Researcher: The target is a DUF3127 domain-containing protein from Bacteroidota, and the binder is an antibody Fv.

Target sequence: MAIEITGKLIKKLPLQSGSTPRGEWKKQEFIIETQENYPKKICMSVWGDDGISDIERHSEGDILKLSVNIESREYNQRWYTDVRAWRIEKLSGENTDNSPHYNSQPEHQNSSQISNSENYDSDSEIDDLPF

Starting design: VH: EVQLQESGPGLVKPSETLSLTCTVSGFSLRDHSVSWVRQPPGKGLEWLGVMKKGGTAKYNSVFKSRLTISKDNSKNQVSLKLSSVTAADTAVYYCARGANGEPYLDYWGQGTLVTVSS VL: DIVLTQSPDSLAVSLGERATINCRASESVEFPGWLQLHWFQQKPGQPPKLLIYRGSNRASGIPDRFSGSGSRTDFTLTISSLQAEDVAVYYCHQTLYLPRTFGGGTKVEIK

Here is the predicted structure of the unmutated complex.
Amino acid sequence: MAIEITGKLIKKLPLQSGSTPRGEWKKQEFIIETQENYPKKICMSVWGDDGISDIERHSEGDILKLSVNIESREYNQRWYTDVRAWRIEKLSGENTDNSPHYNSQPEHQNSSQISNSENYDSDSEIDDLPF
Amino acid sequence: EVQLQESGPGLVKPSETLSLTCTVSGFSLRDHSVSWVRQPPGKGLEWLGVMKKGGTAKYNSVFKSRLTISKDNSKNQVSLKLSSVTAADTAVYYCARGANGEPYLDYWGQGTLVTVSS
Amino acid sequence: DIVLTQSPDSLAVSLGERATINCRASESVEFPGWLQLHWFQQKPGQPPKLLIYRGSNRASGIPDRFSGSGSRTDFTLTISSLQAEDVAVYYCHQTLYLPRTFGGGTKVEIK
């Protein structure tokens, strides 16, 4: 069962990266504000080129539904919690617009795909997610 | 209930193309990756490649020129083709699902034996 | 490719005793917060079954006698009290780098 959080995209934080012997990892954090009576701010992250492209397609102010994995790690006797998004979906008031022809989403169901592009990220041996 | 099932010919002649289909149920290929893994009789596991939820495939470079993985989201099918097979390609072939937002494989098919013999 | 070296290749352990399996990776299989070393059990005639994901997390339905530990390049799977049904081959698997790779396996038997 996936954990989902809905909120407003408040801010995208600067890209983070680090080097490994096999390439660079990339991560982008962003701030989501919950839609409850006393809103809370949640710092979330995406990993890799595909995750970063996903959050970059959204604008500050957008209302998003995010599927997340939440996990904590202990380091120096402290616990640090990560909220990592793996699916981002824009919720939009425009769907009250005119149902007939509104933006359908997803093209990725172009099931007749074909010889998809050759692995263009040949510069990296790190799995660039998602998954 | 999550299920994966491999299907295809159990016998393939040398130099021909091995073609398998993984049919999934209980989850969407839009939300989960599917990997192909093989195991020659009496030997260990060998990762062949993955079809990611967004439609990009990644391959083990040992097989890349011979290997093609594709999917049809609406039919819940992931396909594997391995060309120019030899006896070394005789193995049990598995498909396996990546967990939610994770690359580790949480559900596996039962596997199908493919024998390459003249 | 990231090579995962398991040791021992096989071991025999008395019922109720501890079995310990090691997996050493040729490179670290972890970034900060992103550890990608997993363990599988495979019984004869069956597909592999996920036991442990991301170093130390037990998969659903896995008894608590199975535990994983380690970081970076050195990982251990422990079966604290071996049961007859634990006779199997155990594999480690990394998913941080492409190609994803498996260890060579460790066969566990009853002594």

What is the site like?

Modeller: It combines a strand surface, bearing Trp47, Arg84, Trp86 and Arg87, with an acidic tail that ends in Leu129, Pro130 and Phe131. Numbering runs sequentially along each chain, including VH and VL. All structures here are modeled, and the effects on binding are estimates that no experiment has tested.

Researcher: What happens with VH Gly101Arg and VL Arg100Gln?

Modeller: The pair is predicted to diminish binding sharply. In the starting design, the backbone of VH Gly101 hydrogen-bonds to target Arg84, and VL Arg100 forms a salt bridge with target Asp127. The variant has no reliable pose, so repulsion from Arg84 and loss of that bridge are only plausible causes.

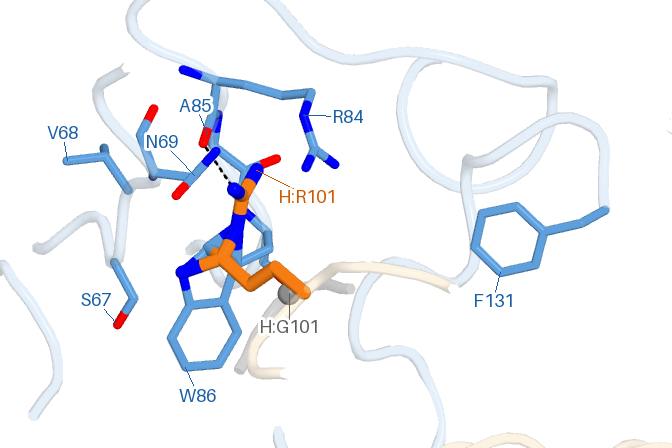
VH Gly101Arg, with the old residue gray, the new orange, and target residues including Asn69, Arg84 and Trp86 blue. In every panel, a dashed line is a polar contact in that particular model; the text goes by what most predictions agree on, which may be fewer bonds.

Researcher: And VH Asn100Asp, in CDR-H3?

Modeller: It is predicted to boost binding, and becomes the parent for subsequent variants. Like asparagine, aspartate rests against target Trp86 and hydrogen-bonds through its backbone to Asn69, so local contacts don't explain the gain. The pose shifts, adding a backbone hydrogen bond from VH Gly54 to target Asp50 while shedding some contacts with the tail's tip. Negative charge may suit the arginine-bearing strands.

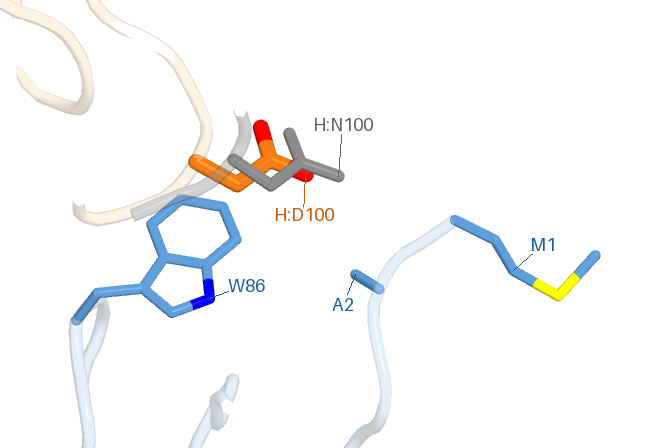
VH Asn100Asp with target Met1, Ala2 and Trp86.

Researcher: How about VH Lys58His with VL Trp34Glu?

Modeller: Together they are predicted to destabilize the complex. VH Lys58 forms a salt bridge with target Glu125, which histidine only grazes. VL Trp34 lies against target Trp47, Arg84, Pro130 and Phe131. Glutamate keeps the Phe131 contact and pairs with Arg84, but VH Glu102 loses its own bridge to that arginine. The variant seems to surrender packing merely to swap Arg84's partner.

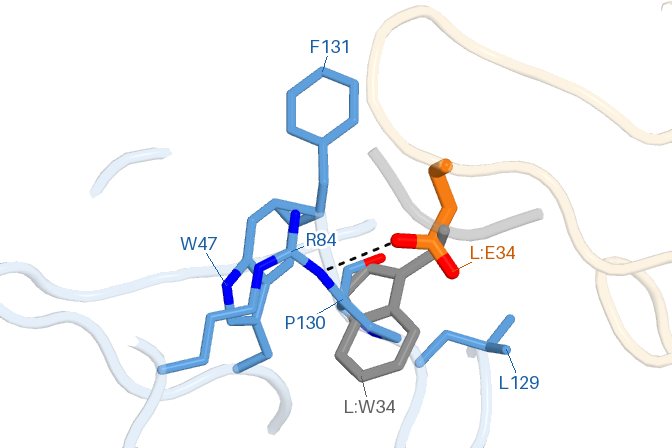
VL Trp34Glu with target Trp47, Arg84, Pro130 and Phe131.

Researcher: What do VH Asp31Gly and VH Tyr59Trp do?

Modeller: They are predicted to diminish binding greatly. In the parent, VH Asp31 forms a salt bridge with target Arg87, while VH Tyr59 makes no lasting target contact. Removing the bridge or crowding CDR-H2 could be responsible, but the variant cannot be placed with confidence.

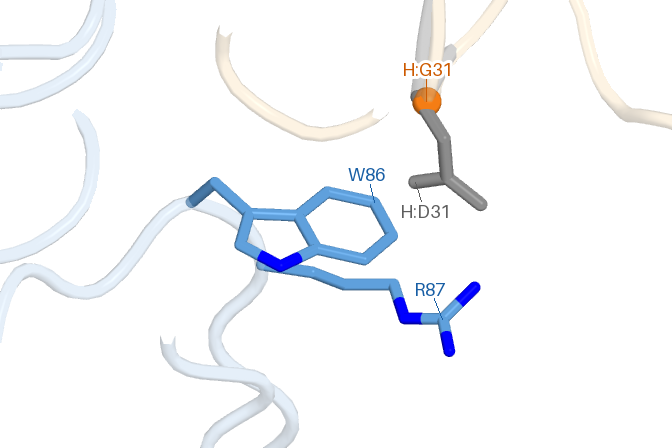
VH Asp31Gly, overlaid on the parent's pose, with target Trp86 and Arg87.

Researcher: And VH Lys52Arg with VL Pro32Tyr?

Modeller: This combination is predicted to stabilize the complex and becomes the parent. Where VH Lys52 simply touches target Asp128, arginine forms salt bridges with Asp50, Asp127 and Asp128, as its broad guanidinium group allows. VL Pro32 has no persistent partner, whereas tyrosine meets target Tyr75 and makes a backbone hydrogen bond to Arg73. Either substitution, or both, could supply the gain.

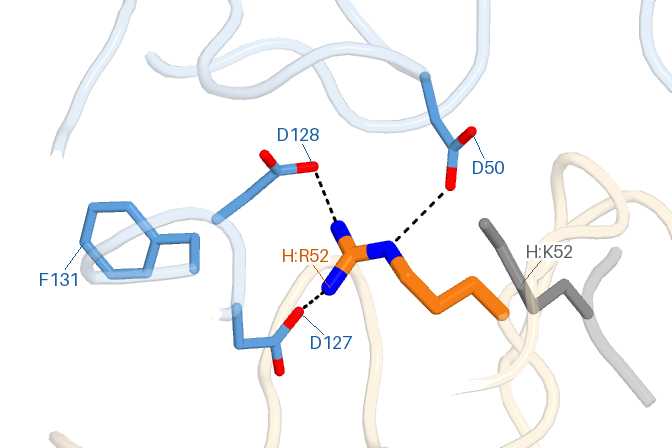
VH Lys52Arg with target Asp50, Asp127 and Asp128.

Researcher: What about VH Arg52Ser?

Modeller: Serine is predicted to diminish binding. It hydrogen-bonds to target Asp50, but arginine's salt bridges are gone. A short, neutral side chain apparently cannot link that helix residue to the acidic tail.

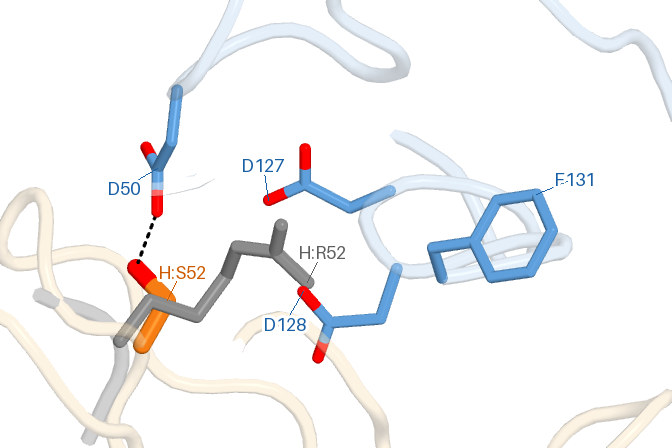
VH Arg52Ser with target Asp50, Asp127 and Asp128.

Researcher: How does VH Glu102Tyr fare?

Modeller: It is predicted to destabilize the complex severely. Glutamate sits close to the like-charged target Glu71, but forms a salt bridge with Arg84. Tyrosine hydrogen-bonds to Glu71 and contacts Asn69 and Phe131, yet forfeits the bridge. As the pose moves, VH Arg52 also loses its bridge to target Asp50. Pairing with Arg84 seems worth more than relieving the repulsion.

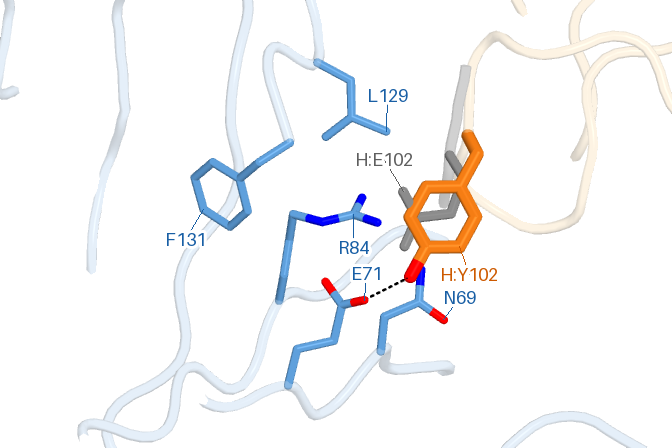
VH Glu102Tyr with target Asn69, Glu71, Arg84 and Phe131.

Researcher: Staying in CDR-H3, what about VH Asp100Tyr with VH Pro103Arg?

Modeller: These are predicted to diminish binding steeply. The parent sets VH Asp100 against target Trp86 and VH Pro103 against target Phe131. Larger side chains and the loss of proline's rigidity may distort the loop, though no dependable pose is available to show it.

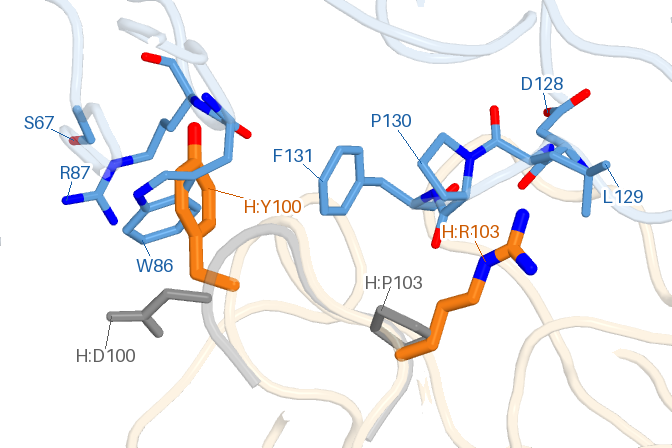
VH Asp100Tyr and Pro103Arg, overlaid on the parent's pose, with target Trp86, Arg87, Leu129 and Phe131.

Researcher: And VH Arg30Ser with VH Asp31Trp, in CDR-H1?

Modeller: Predicted binding is essentially unchanged, so the parent stays. Neither residue at VH 30 holds a steady contact. Tryptophan gives up the salt bridge to target Arg87 and spreads across Asp54, Trp86, Arg87 and Ile88, while VH Lys53 gains a bridge to target Asp54. Gains and losses may cancel.

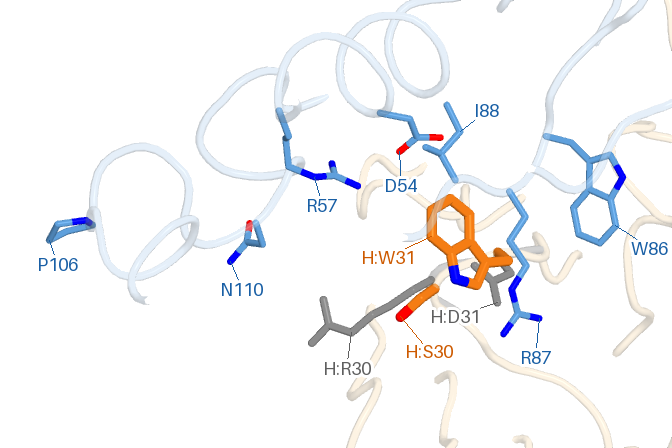
VH Arg30Ser and Asp31Trp with target Asp54, Arg57, Trp86, Arg87 and Ile88.

Researcher: What comes of VH Gly54His with VH Asp100Lys?

Modeller: The pair is predicted to destabilize the complex greatly, leaving its arrangement uncertain. The parent's residues make backbone hydrogen bonds to target Asp50 and Asn69, respectively. Histidine may fit poorly where glycine sits, and lysine reverses a charge facing the arginine-bearing strands, but their effects cannot be separated.

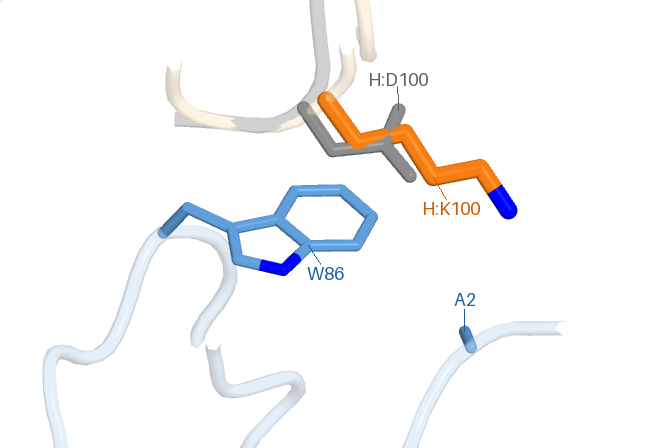
VH Asp100Lys with target Ala2 and Trp86.

Researcher: How about VH Glu102Asp with VL Phe31Tyr?

Modeller: Though chemically conservative, they are predicted to diminish binding sharply. Aspartate retains the bridge to target Arg84 but loses touch with Phe131. VL Phe31 nestles among target Thr20, Trp25, Trp47 and Pro130, whereas tyrosine finds no stable contact. Its hydroxyl may be unwelcome in that largely nonpolar patch, although the shorter acid could also contribute.

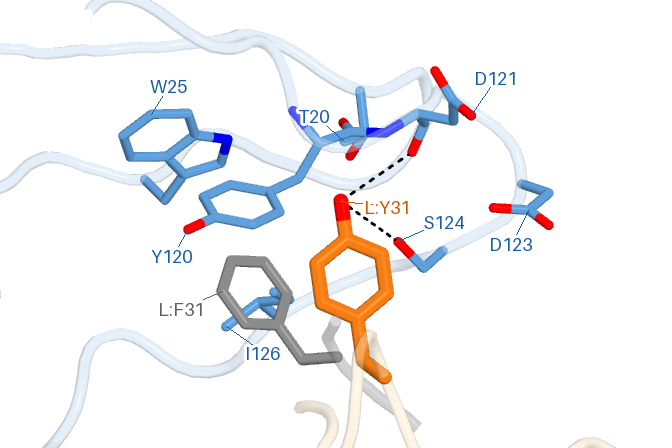
VL Phe31Tyr with target Thr20, Trp25 and Ile126.

Researcher: What does VH Gly54Asn do alone?

Modeller: It is predicted to destabilize the complex markedly. Asparagine preserves the backbone hydrogen bond to target Asp50 and adds packing there, but the pose shifts. VH Arg52 loses its bridge to Asp50, and hydrogen bonds from VH Lys58 to target Ile126 and VH Gly101 to target Arg84 disappear. Glycine's small size or backbone freedom probably matters here.

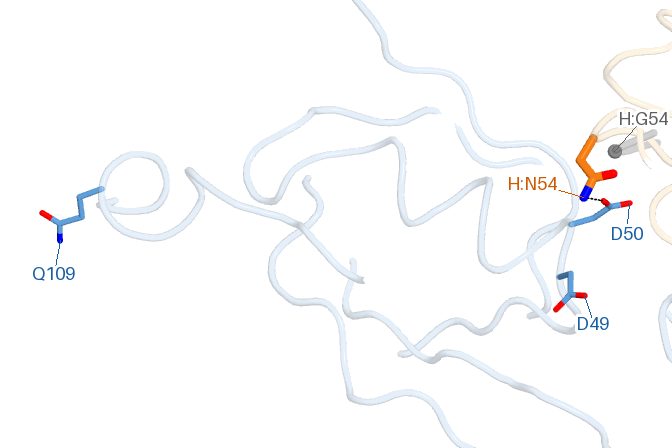
VH Gly54Asn with target Asp49 and Asp50.

Researcher: And VH Arg52Tyr?

Modeller: Tyrosine is predicted to diminish binding drastically, and no trustworthy pose emerges. Like serine, it cannot replace the salt bridges to target Asp50, Asp127 and Asp128. A bulky ring among those acids may explain why it fares worse still.

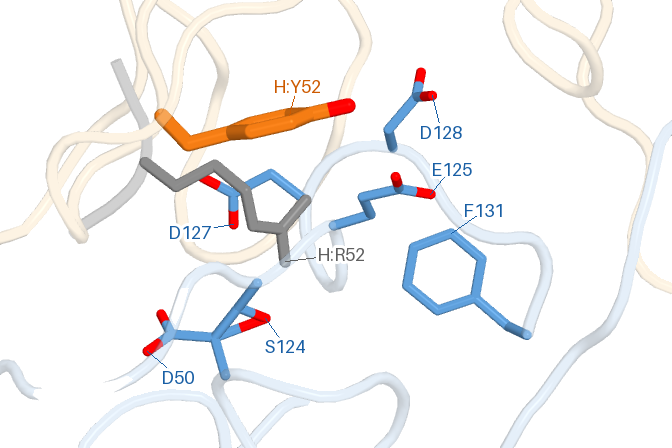
VH Arg52Tyr with target Asp50, Asp127 and Asp128.

Researcher: What about VL Leu98Trp, in CDR-L3?

Modeller: That substitution is predicted to destabilize the complex. Leucine lies along target Glu125, Ile126 and Asp127, while tryptophan keeps only Asp127. VH Arg52 and Lys58 also lose their bonds to target Asp50 and Ile126, respectively. The larger ring seems to follow the tail less closely.

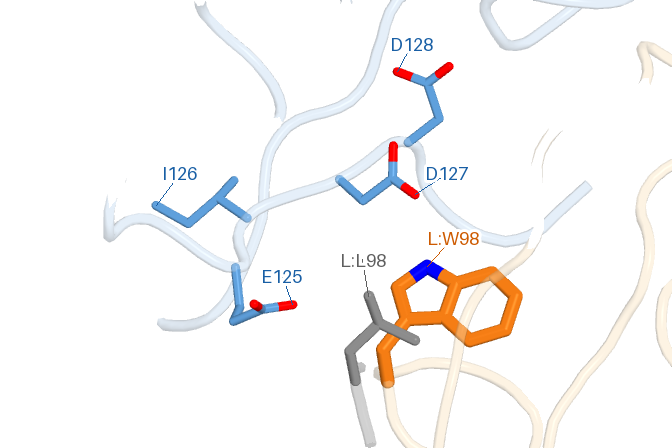
VL Leu98Trp with target Glu125, Ile126 and Asp127.

Researcher: How do VH Asp31Trp and VL Gln36Ser fare together?

Modeller: They are predicted to boost binding, and this variant becomes the parent. Tryptophan again trades the Arg87 salt bridge for packing across target Asp54, Trp86, Arg87 and Ile88. VL Gln36 only brushes the tail, whereas serine hydrogen-bonds to the backbone of target Pro130. VH Arg30 gains a bridge to target Asp54, although VH Arg52 loses its bridge to target Asp50. Since the same tryptophan brings no net gain alongside VH Arg30Ser, the benefit may depend on VL Ser36, on keeping VH Arg30, or on both.

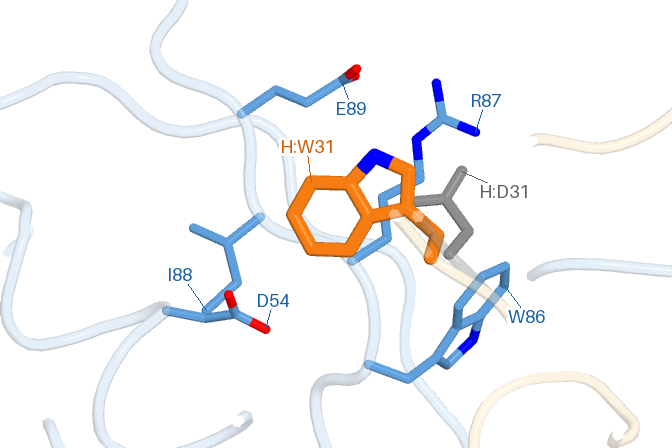
VH Asp31Trp, with the earlier binder overlaid on the variant's pose, beside target Asp54, Trp86, Arg87 and Ile88.

Researcher: And VH Trp31Glu?

Modeller: Glutamate is predicted to destabilize the complex severely, with no well-defined pose. It presumably cannot reproduce the ring's broad packing around target Trp86 and Arg87. Charge alone is an unlikely explanation, because earlier parents accommodate the shorter aspartate here.

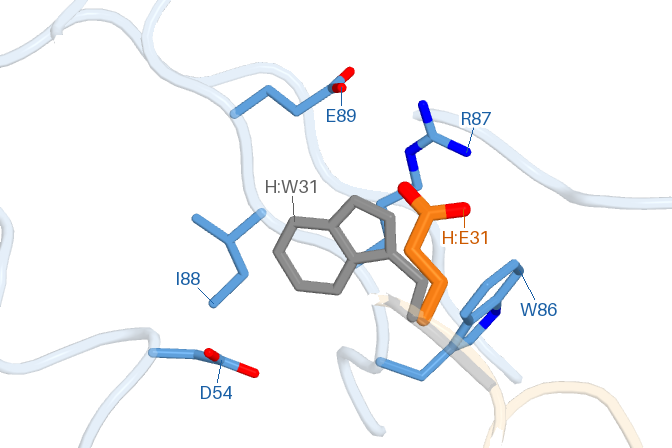
VH Trp31Glu, overlaid on the parent's pose, with target Asp54, Trp86, Arg87 and Ile88.

Researcher: What about VH Arg30Thr with VH His32Phe?

Modeller: This pair is predicted to diminish binding greatly. Threonine loses arginine's bridge to target Asp54, while phenylalanine, like histidine, rests against Trp86. In the shifted pose, VH Trp31 leaves target Asp54 and Ile88, and VH Asp100 approaches the like-charged target Asp50. The residues flanking VH Trp31 may help position it.

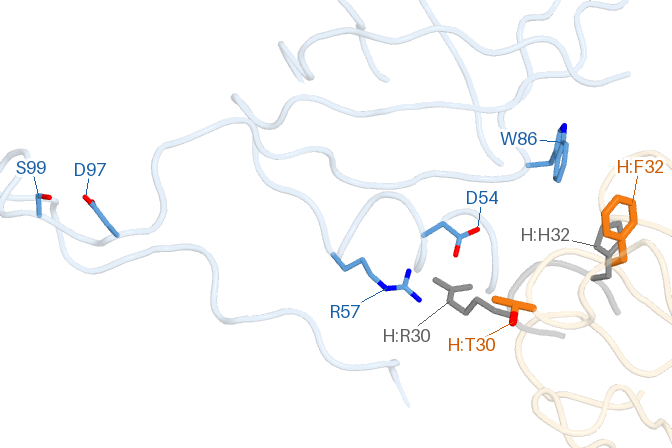
VH Arg30Thr and His32Phe with target Asp54, Arg57 and Trp86.

Researcher: Which design is best overall?

Modeller: The one carrying VH Asp31Trp, Lys52Arg and Asn100Asp with VL Pro32Tyr and Gln36Ser. Together these are predicted to boost binding greatly over the start, and the interface is modeled with confidence.

Final design: VH: EVQLQESGPGLVKPSETLSLTCTVSGFSLRWHSVSWVRQPPGKGLEWLGVMRKGGTAKYNSVFKSRLTISKDNSKNQVSLKLSSVTAADTAVYYCARGADGEPYLDYWGQGTLVTVSS VL: DIVLTQSPDSLAVSLGERATINCRASESVEFYGWLSLHWFQQKPGQPPKLLIYRGSNRASGIPDRFSGSGSRTDFTLTISSLQAEDVAVYYCHQTLYLPRTFGGGTKVEIK

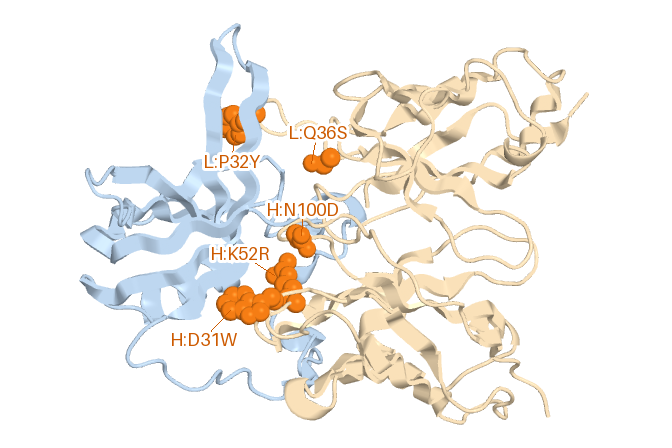
The whole final complex, with the target pale blue, the binder pale orange and side chains that differ from the start as orange spheres.

Researcher: So what does this target want from a binder?

Modeller: Along the acidic tail, the predictions favor long, positive side chains: VH Arg52 at target Asp128, VH Lys58 at Glu125 and VL Arg100 at Asp127. Beside them, they favor a moderately sized hydrophobic residue, VL Leu98, and accommodate a small hydrogen-bonding one, VL Ser36.

On the strands, they favor aromatic packing, with VH Trp31 over target Trp86 and Arg87, VL Phe31 and Trp34 around target Trp47, and VL Tyr32 against target Tyr75. They also favor acids in CDR-H3, namely VH Asp100 and Glu102, the latter paired with target Arg84. The target helix offers Asp54 to the positive VH Arg30 and Lys53.

Single substitutions argue against serine or tyrosine at VH 52, replacing glycine with asparagine at VH 54, glutamate at VH 31, tyrosine at VH 102 and tryptophan at VL 98. Bulky or positive residues at VH 100, 101 and 103, and more polar ones at VL 31 and 34, also look unfavorable, though that evidence comes only from paired substitutions. A new local contact is best weighed against what the shifted pose gives up elsewhere.